# Nanobody mutations at the surface of RibT

The target is the riboflavin biosynthesis protein RibT from Fructilactobacillus.

Target sequence: MLYKYRPEHEKVILGILTLTRRTEQVHYLPEELAWYADSKKRALYLWKDQFDNWAGVIGVEVTHHCLLVRKIILTPDAETYFNVFRILDNIRELYPNQPVIGTLQNQEVITRWERTTNE

Starting nanobody, numbered sequentially like the target: QVQLVESGGGVVQPGRSLRLSCAASGSISSLLRVGWYRQAPGKQRELVASINVPLSAINYADSVKGRFTISRDNSKNTMYLQMNSLKPEDTAVYYCYAVYVYKDSSGLLVLDTYWGQGTQVTVSS

In silico complex, binder last:
Amino acid sequence: MLYKYRPEHEKVILGILTLTRRTEQVHYLPEELAWYADSKKRALYLWKDQFDNWAGVIGVEVTHHCLLVRKIILTPDAETYFNVFRILDNIRELYPNQPVIGTLQNQEVITRWERTTNE
Amino acid sequence: QVQLVESGGGVVQPGRSLRLSCAASGSISSLLRVGWYRQAPGKQRELVASINVPLSAINYADSVKGRFTISRDNSKNTMYLQMNSLKPEDTAVYYCYAVYVYKDSSGLLVLDTYWGQGTQVTVSS
């Protein structure tokens, strides 16, 4: 289940975002959160797994022609292709008239998802 | 300003145990992450164990997994590292650290990392 980020989720989203960051790099996170909040075209989502645990953060940006998935971060126990594909399915439901694209870092998993879904 | 004070280091024989403590002065409600790093002479500082507080998630370095246990006592604002089955390779200065999150006077988020001064652990015959 995807949940649009709200200020009450502040510690949870920071908890997940710090999973992949070195201790010296965490001080940039407030600026990143502010950047997503600074435009209606950008959004952060939290994701709950099937056990009702907060297990993911997804960052997106609406462009003129597509939805750019900028970030997919899952907790180690939830990091599977199955969960990523369920998240991408939910993103498509939220943005049904826009093709989903990724960054250089995540486009491979998005391409694999599209092949699985369209076949 | 947050202060972290380690204790419990010392000299022990291989196979013995030590328990490190880290007392913190910061507000426990602002705590995002706590843990231990260690640094042996001539080596880079490496993560030993950490607690991601909002997620209640614990991470251990592979070299200590199954031998070390990190825990917290919220009533004392203190973190512990129980070190069992100590090896000569565990010889290092152990540093506790904490990441806090708070809002400044303007309401903006600030994340700060604090380090203890370190406590020496020496494992030798």

Every structure and binding outcome described here was predicted by computation, not measured.

## Contacts from the three CDR loops

Trial 1 changed nanobody Arg33 to Leu and Leu55 to Thr. Arg33, in CDR1, had hydrogen-bonded to the backbone of target Thr18, while Leu55, in CDR2, lay against target Gly15, Ile16 and Leu19. The variant was predicted to bind much more weakly than the starting design. No reliable pose emerged, and neither mutation could be singled out.

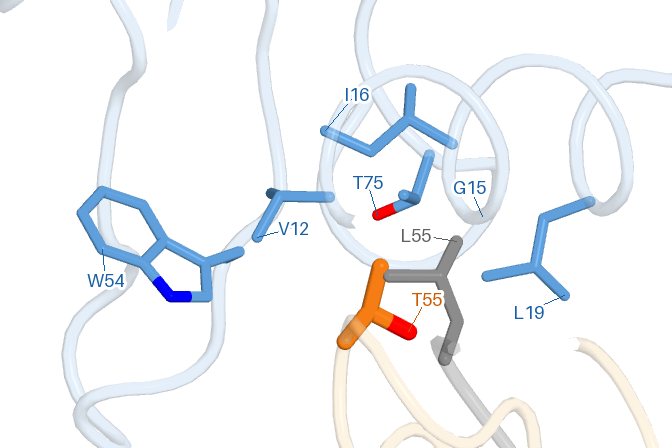
Leu55 to Thr near target Gly15, Ile16 and Leu19, with the old side chain gray, the new one orange and target residues blue. In every panel, a dashed line is a polar contact in that particular model; a bond that most other predictions lack is treated as absent in the text.

Trial 2 changed Leu109 to Pro in CDR3, where the leucine had touched target Glu10 and Pro30. The calculation strongly disfavored it and left its placement uncertain. Proline has less reach, restricts the backbone and lacks an amide hydrogen, any of which might have disturbed this loop.

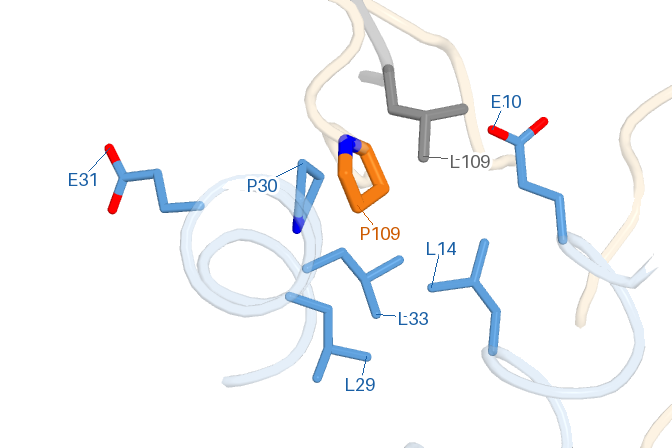
Leu109 to Pro, overlaid on the earlier pose near target Glu10 and Pro30.

Trial 3 changed Val99 to Glu, a CDR3 position without steady target contact. This variant was predicted to bind more tightly and became the best design so far. Glu99 only grazed target Thr18, and nanobody Arg33 lost its hydrogen bond to that residue, so these contacts did not explain the gain.

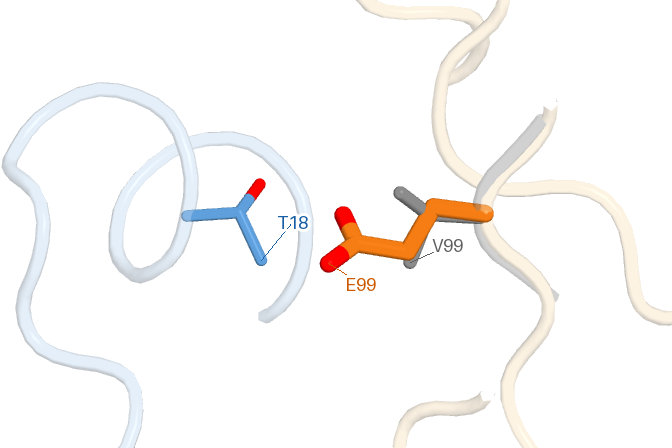
Val99 to Glu near target Thr18, with the old nanobody overlaid on the new pose.

## CDR2 and the CDR3 contact at target His27

Trial 4 changed Leu55 to Met, Leu108 to Phe and Leu109 to His. In the Glu99 design, Leu55 touched target Val12, Gly15 and Ile16, and Leu108 touched target His27 and Tyr28. Leu109 nestled among target Leu14, Val26, Leu29 and Pro30, its backbone hydrogen-bonding to target His27. Predicted binding was much weaker, with no dependable pose. A polar histidine may have suited that nonpolar patch poorly, though it was not tested alone.

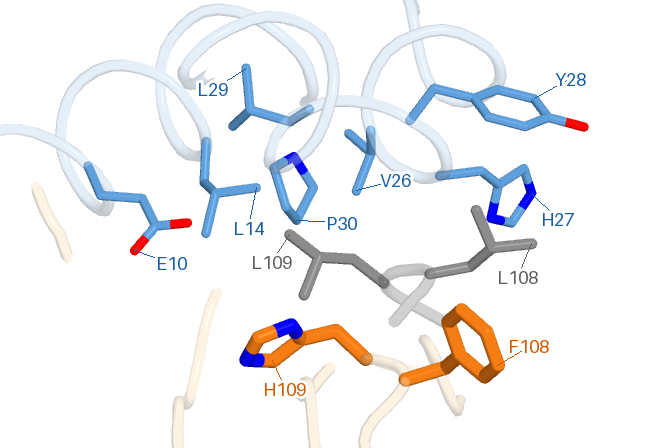
Leu109 to His and Leu108 to Phe, overlaid on the earlier pose around target Val26 through Pro30.

Trial 5 changed Asn52 to Tyr and Leu109 to Phe, at that same patch. Asn52, in CDR2, had rested on target Gly15 and hydrogen-bonded to both its backbone and target Thr18. The pair was strongly disfavored by the calculation. Phe109 kept the leucine's contacts and added target Glu10, whereas Tyr52 lay against target Thr18 and Leu19 without either hydrogen bond. Losing those bonds was a plausible cost.

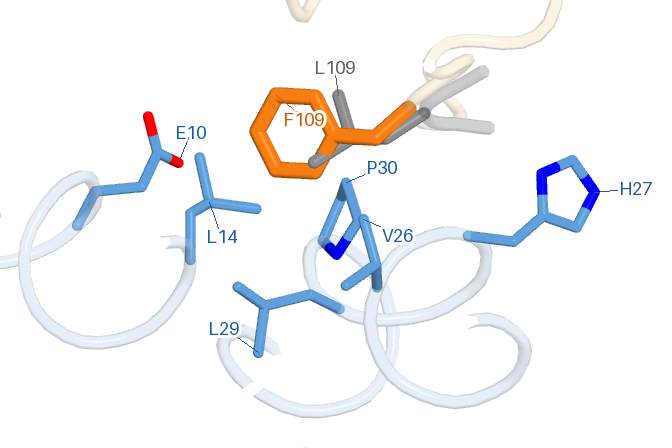
Leu109 to Phe among target Glu10, Leu14, Val26 and Pro30.

Trial 6 changed Leu55 to Thr, Leu109 to Phe and Leu111 to Met. The first two leucines sat as in trial 4, and Leu111 touched target Thr23 and Val26. The variant was predicted to bind more weakly than the best design so far. Thr55 touched target Gly15 and Leu19 but not Val12 or Ile16, Met111 kept only target Val26, and Phe109 again added target Glu10. Reduced packing at positions 55 and 111 may have outweighed new contacts elsewhere.

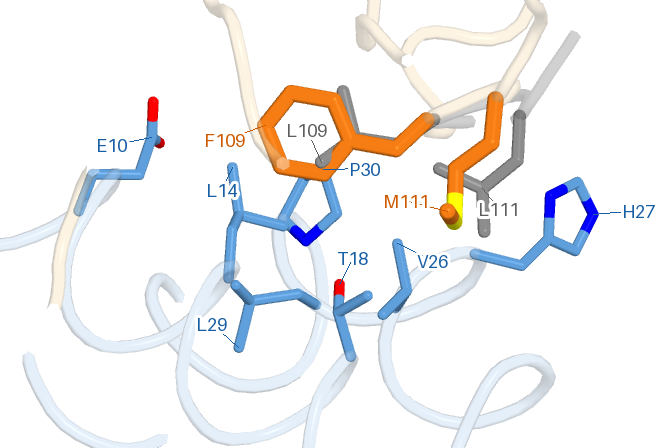
Leu109 to Phe and Leu111 to Met near target Leu14, Thr18 and Val26.

Trial 7 changed Ser30 to Leu, Leu108 to Tyr and Leu109 to Gln. Ser30, in CDR1, had only brushed target Lys11, while the two leucines flanked target His27. The calculation strongly disfavored the combination and could not place it with confidence. Glutamine's polar amide in leucine's nonpolar site was one possible cause.

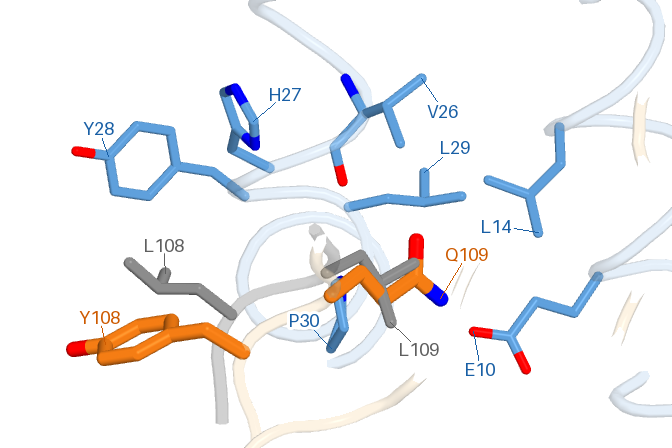
Leu109 to Gln and Leu108 to Tyr, overlaid on the earlier pose near target His27, Tyr28 and Pro30.

## Around target Leu19, Tyr28 and Glu10

Trial 8 changed Ala57 to Val and Leu108 to Tyr. Ala57, in CDR2, had no steady target contact, and Leu108 lay on target His27 and Tyr28. Predicted binding was tighter, and both mutations joined Glu99 in the best design so far. Val57 reached target Leu19, while Tyr108 set an aromatic ring against the leucine's two partners. Either could have helped, and Tyr108 now seemed an unlikely sole cause of the result in trial 7.

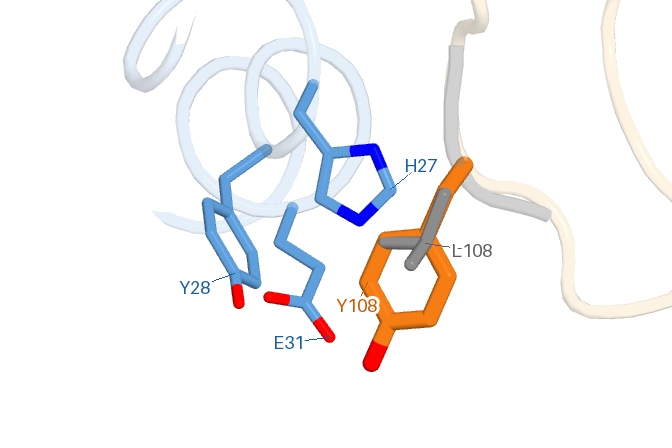
Leu108 to Tyr beside target His27, Tyr28 and Glu31.

Trial 9 changed Arg33 to Val, Val53 to Ile and Lys103 to Arg, one in each CDR. None of the old residues was in steady contact with the target. The calculation favored this variant, and all three mutations were carried forward. Arg103 formed a salt bridge with target Glu10, Val33 grazed target Thr18, and Ile53 made no lasting contact. Nanobody Leu111 also gained contact with target Thr18. Arginine's longer reach may have enabled the charge pair, but its contribution was not isolated.

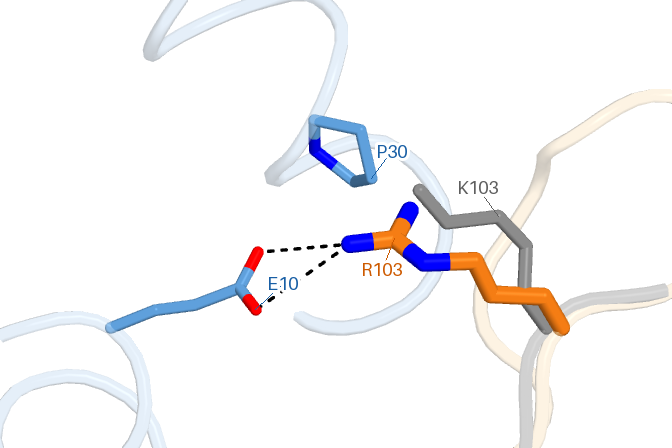
Lys103 to Arg near target Glu10 and Pro30.

## Around target Gly15, Thr18 and His27

Trial 10 changed Asn52 to Tyr, Leu109 to Trp and Leu111 to Tyr. Asn52 had bonded to target Gly15 and Thr18, Leu109 had filled its nonpolar patch, and Leu111 had touched target Thr18, Thr23 and Val26. The variant was predicted to bind far more weakly. Trp109 and Tyr111 made hydrogen bonds to target Glu10 and Thr18, respectively, but both Asn52 bonds and the Arg103 salt bridge disappeared. Three large rings may have crowded the interface.

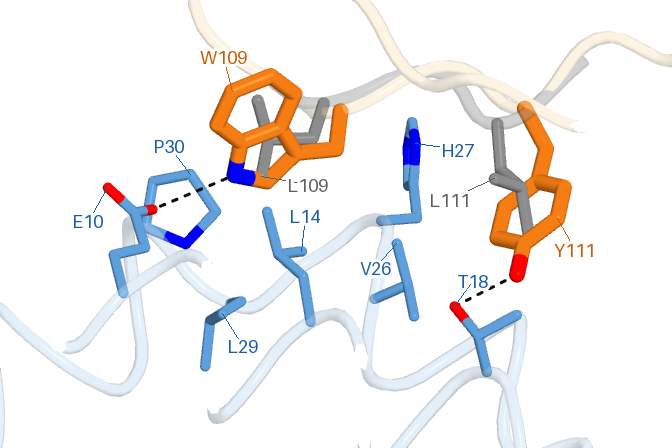
Leu109 to Trp and Leu111 to Tyr near target Glu10, Thr18 and Val26.

Trial 11 changed Asn59 to Ser in CDR2, where the asparagine had just reached target Leu19. Predicted binding was essentially unchanged, and the mutation was not kept. Ser59 made no steady contact, suggesting that this marginal touch mattered little.

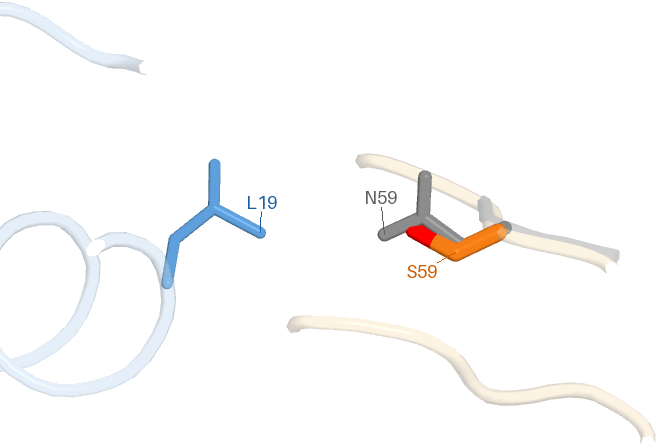
Asn59 to Ser near target Leu19.

Trial 12 changed Leu31 to Phe, Val33 to Leu and Pro54 to Tyr. Leu31 had no steady target contact, Val33 skimmed target Thr18, and Pro54 sat against target Lys11 and Gly15. The calculation strongly disfavored this set. Phe31 stayed clear of the target, Leu33 packed against target Thr18, and Tyr54 traded target Gly15 for Leu14. The hydrogen bonds from nanobody Ser29 to target Lys11 and from nanobody Asn52 to target Thr18 were lost, as was Leu111's contact with Thr18. The added bulk perhaps displaced neighboring loops.

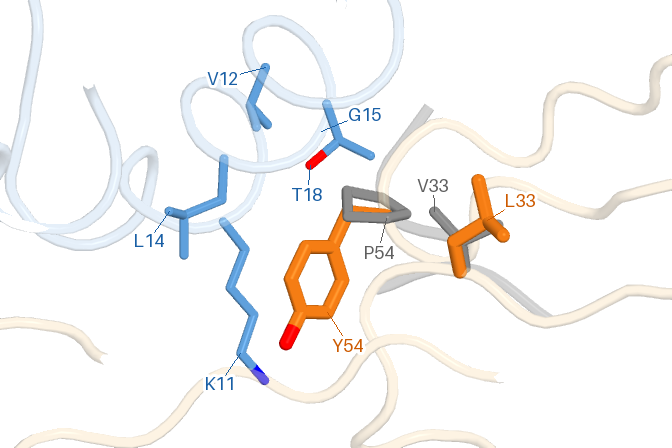
Pro54 to Tyr and Val33 to Leu near target Lys11, Leu14, Gly15 and Thr18.

Trial 13 changed only Tyr108 to Asn, replacing the ring that lay on target His27 and Tyr28. Binding was predicted to be much weaker. Asn108 retained target His27 but lost Tyr28, suggesting that this position needed a larger, less polar side chain to span both.

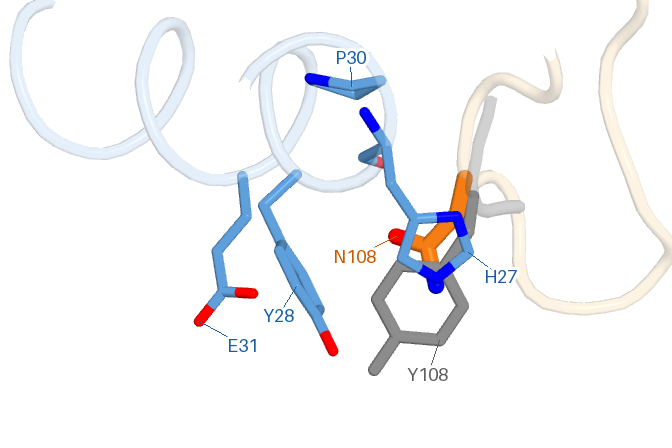
Tyr108 to Asn beside target His27 and Tyr28.

Trial 14 changed Asn52 to Thr, replacing the hydrogen-bond partner of target Gly15 and Thr18. The calculation disfavored the mutation. Thr52 still touched target Gly15 but made neither bond. Nanobody Arg103 also lost its salt bridge, and Leu111 lost target Thr18 and Thr23. Asparagine's amide therefore appeared to help position the wider interface in a way that threonine's hydroxyl could not.

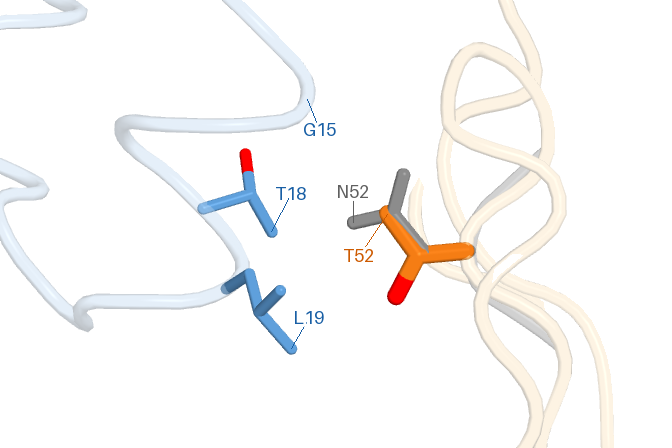
Asn52 to Thr near target Gly15, Thr18 and Leu19.

Trial 15 changed Asn52 to Leu, Glu99 to Tyr and Leu109 to Gln. Asn52 had supplied its two hydrogen bonds, Glu99 had grazed target Thr18, and Leu109 had occupied the patch beside target His27. The variant was predicted to bind much more weakly and had no reliable pose. A nonpolar residue at a hydrogen-bonding site and a polar one at a nonpolar site were both plausible liabilities.

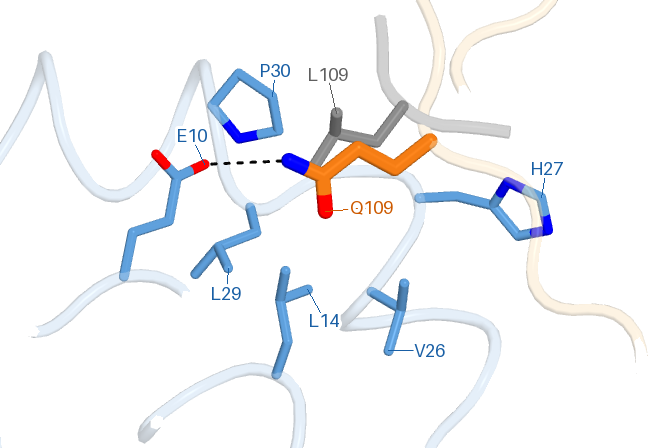
Leu109 to Gln, overlaid on the earlier pose near target Leu14, Val26, Leu29 and Pro30.

## The whole interface

The best design overall came from trial 9 and carried Val33, Ile53, Val57, Glu99, Arg103 and Tyr108. Its interface was modelled with confidence, and it was predicted to bind much more tightly than the starting nanobody.

Final sequence: QVQLVESGGGVVQPGRSLRLSCAASGSISSLLVVGWYRQAPGKQRELVASINIPLSVINYADSVKGRFTISRDNSKNTMYLQMNSLKPEDTAVYYCYAEYVYRDSSGYLVLDTYWGQGTQVTVSS

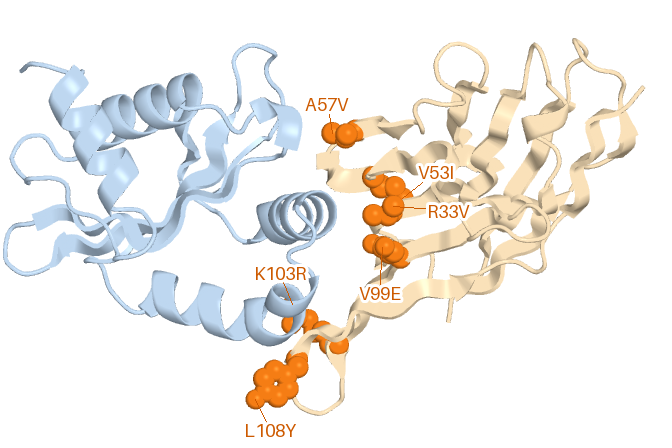
The final complex, with the target pale blue, the nanobody pale orange and side chains that differ from the start as orange spheres.

The predictions favored a binder with Asn52 hydrogen-bonding to target Gly15 and Thr18, a large side chain such as Tyr108 across target His27 and Tyr28, and Leu109 against target Leu14, Val26, Leu29 and Pro30, its backbone bonded to His27. Nonpolar Leu32, Pro54, Leu55, Val57 and Leu111 completed the packing, while the Ser29 backbone bonded to target Lys11 and Arg103 paired with target Glu10. Glu99 was favored for reasons the contacts left unclear.

The calculations argued against Thr at binder position 52, Asn at 108 and Pro at 109. Polar or aromatic replacements at 109, and Tyr or Leu at 52, were also disfavored, though only ever in combination with other mutations.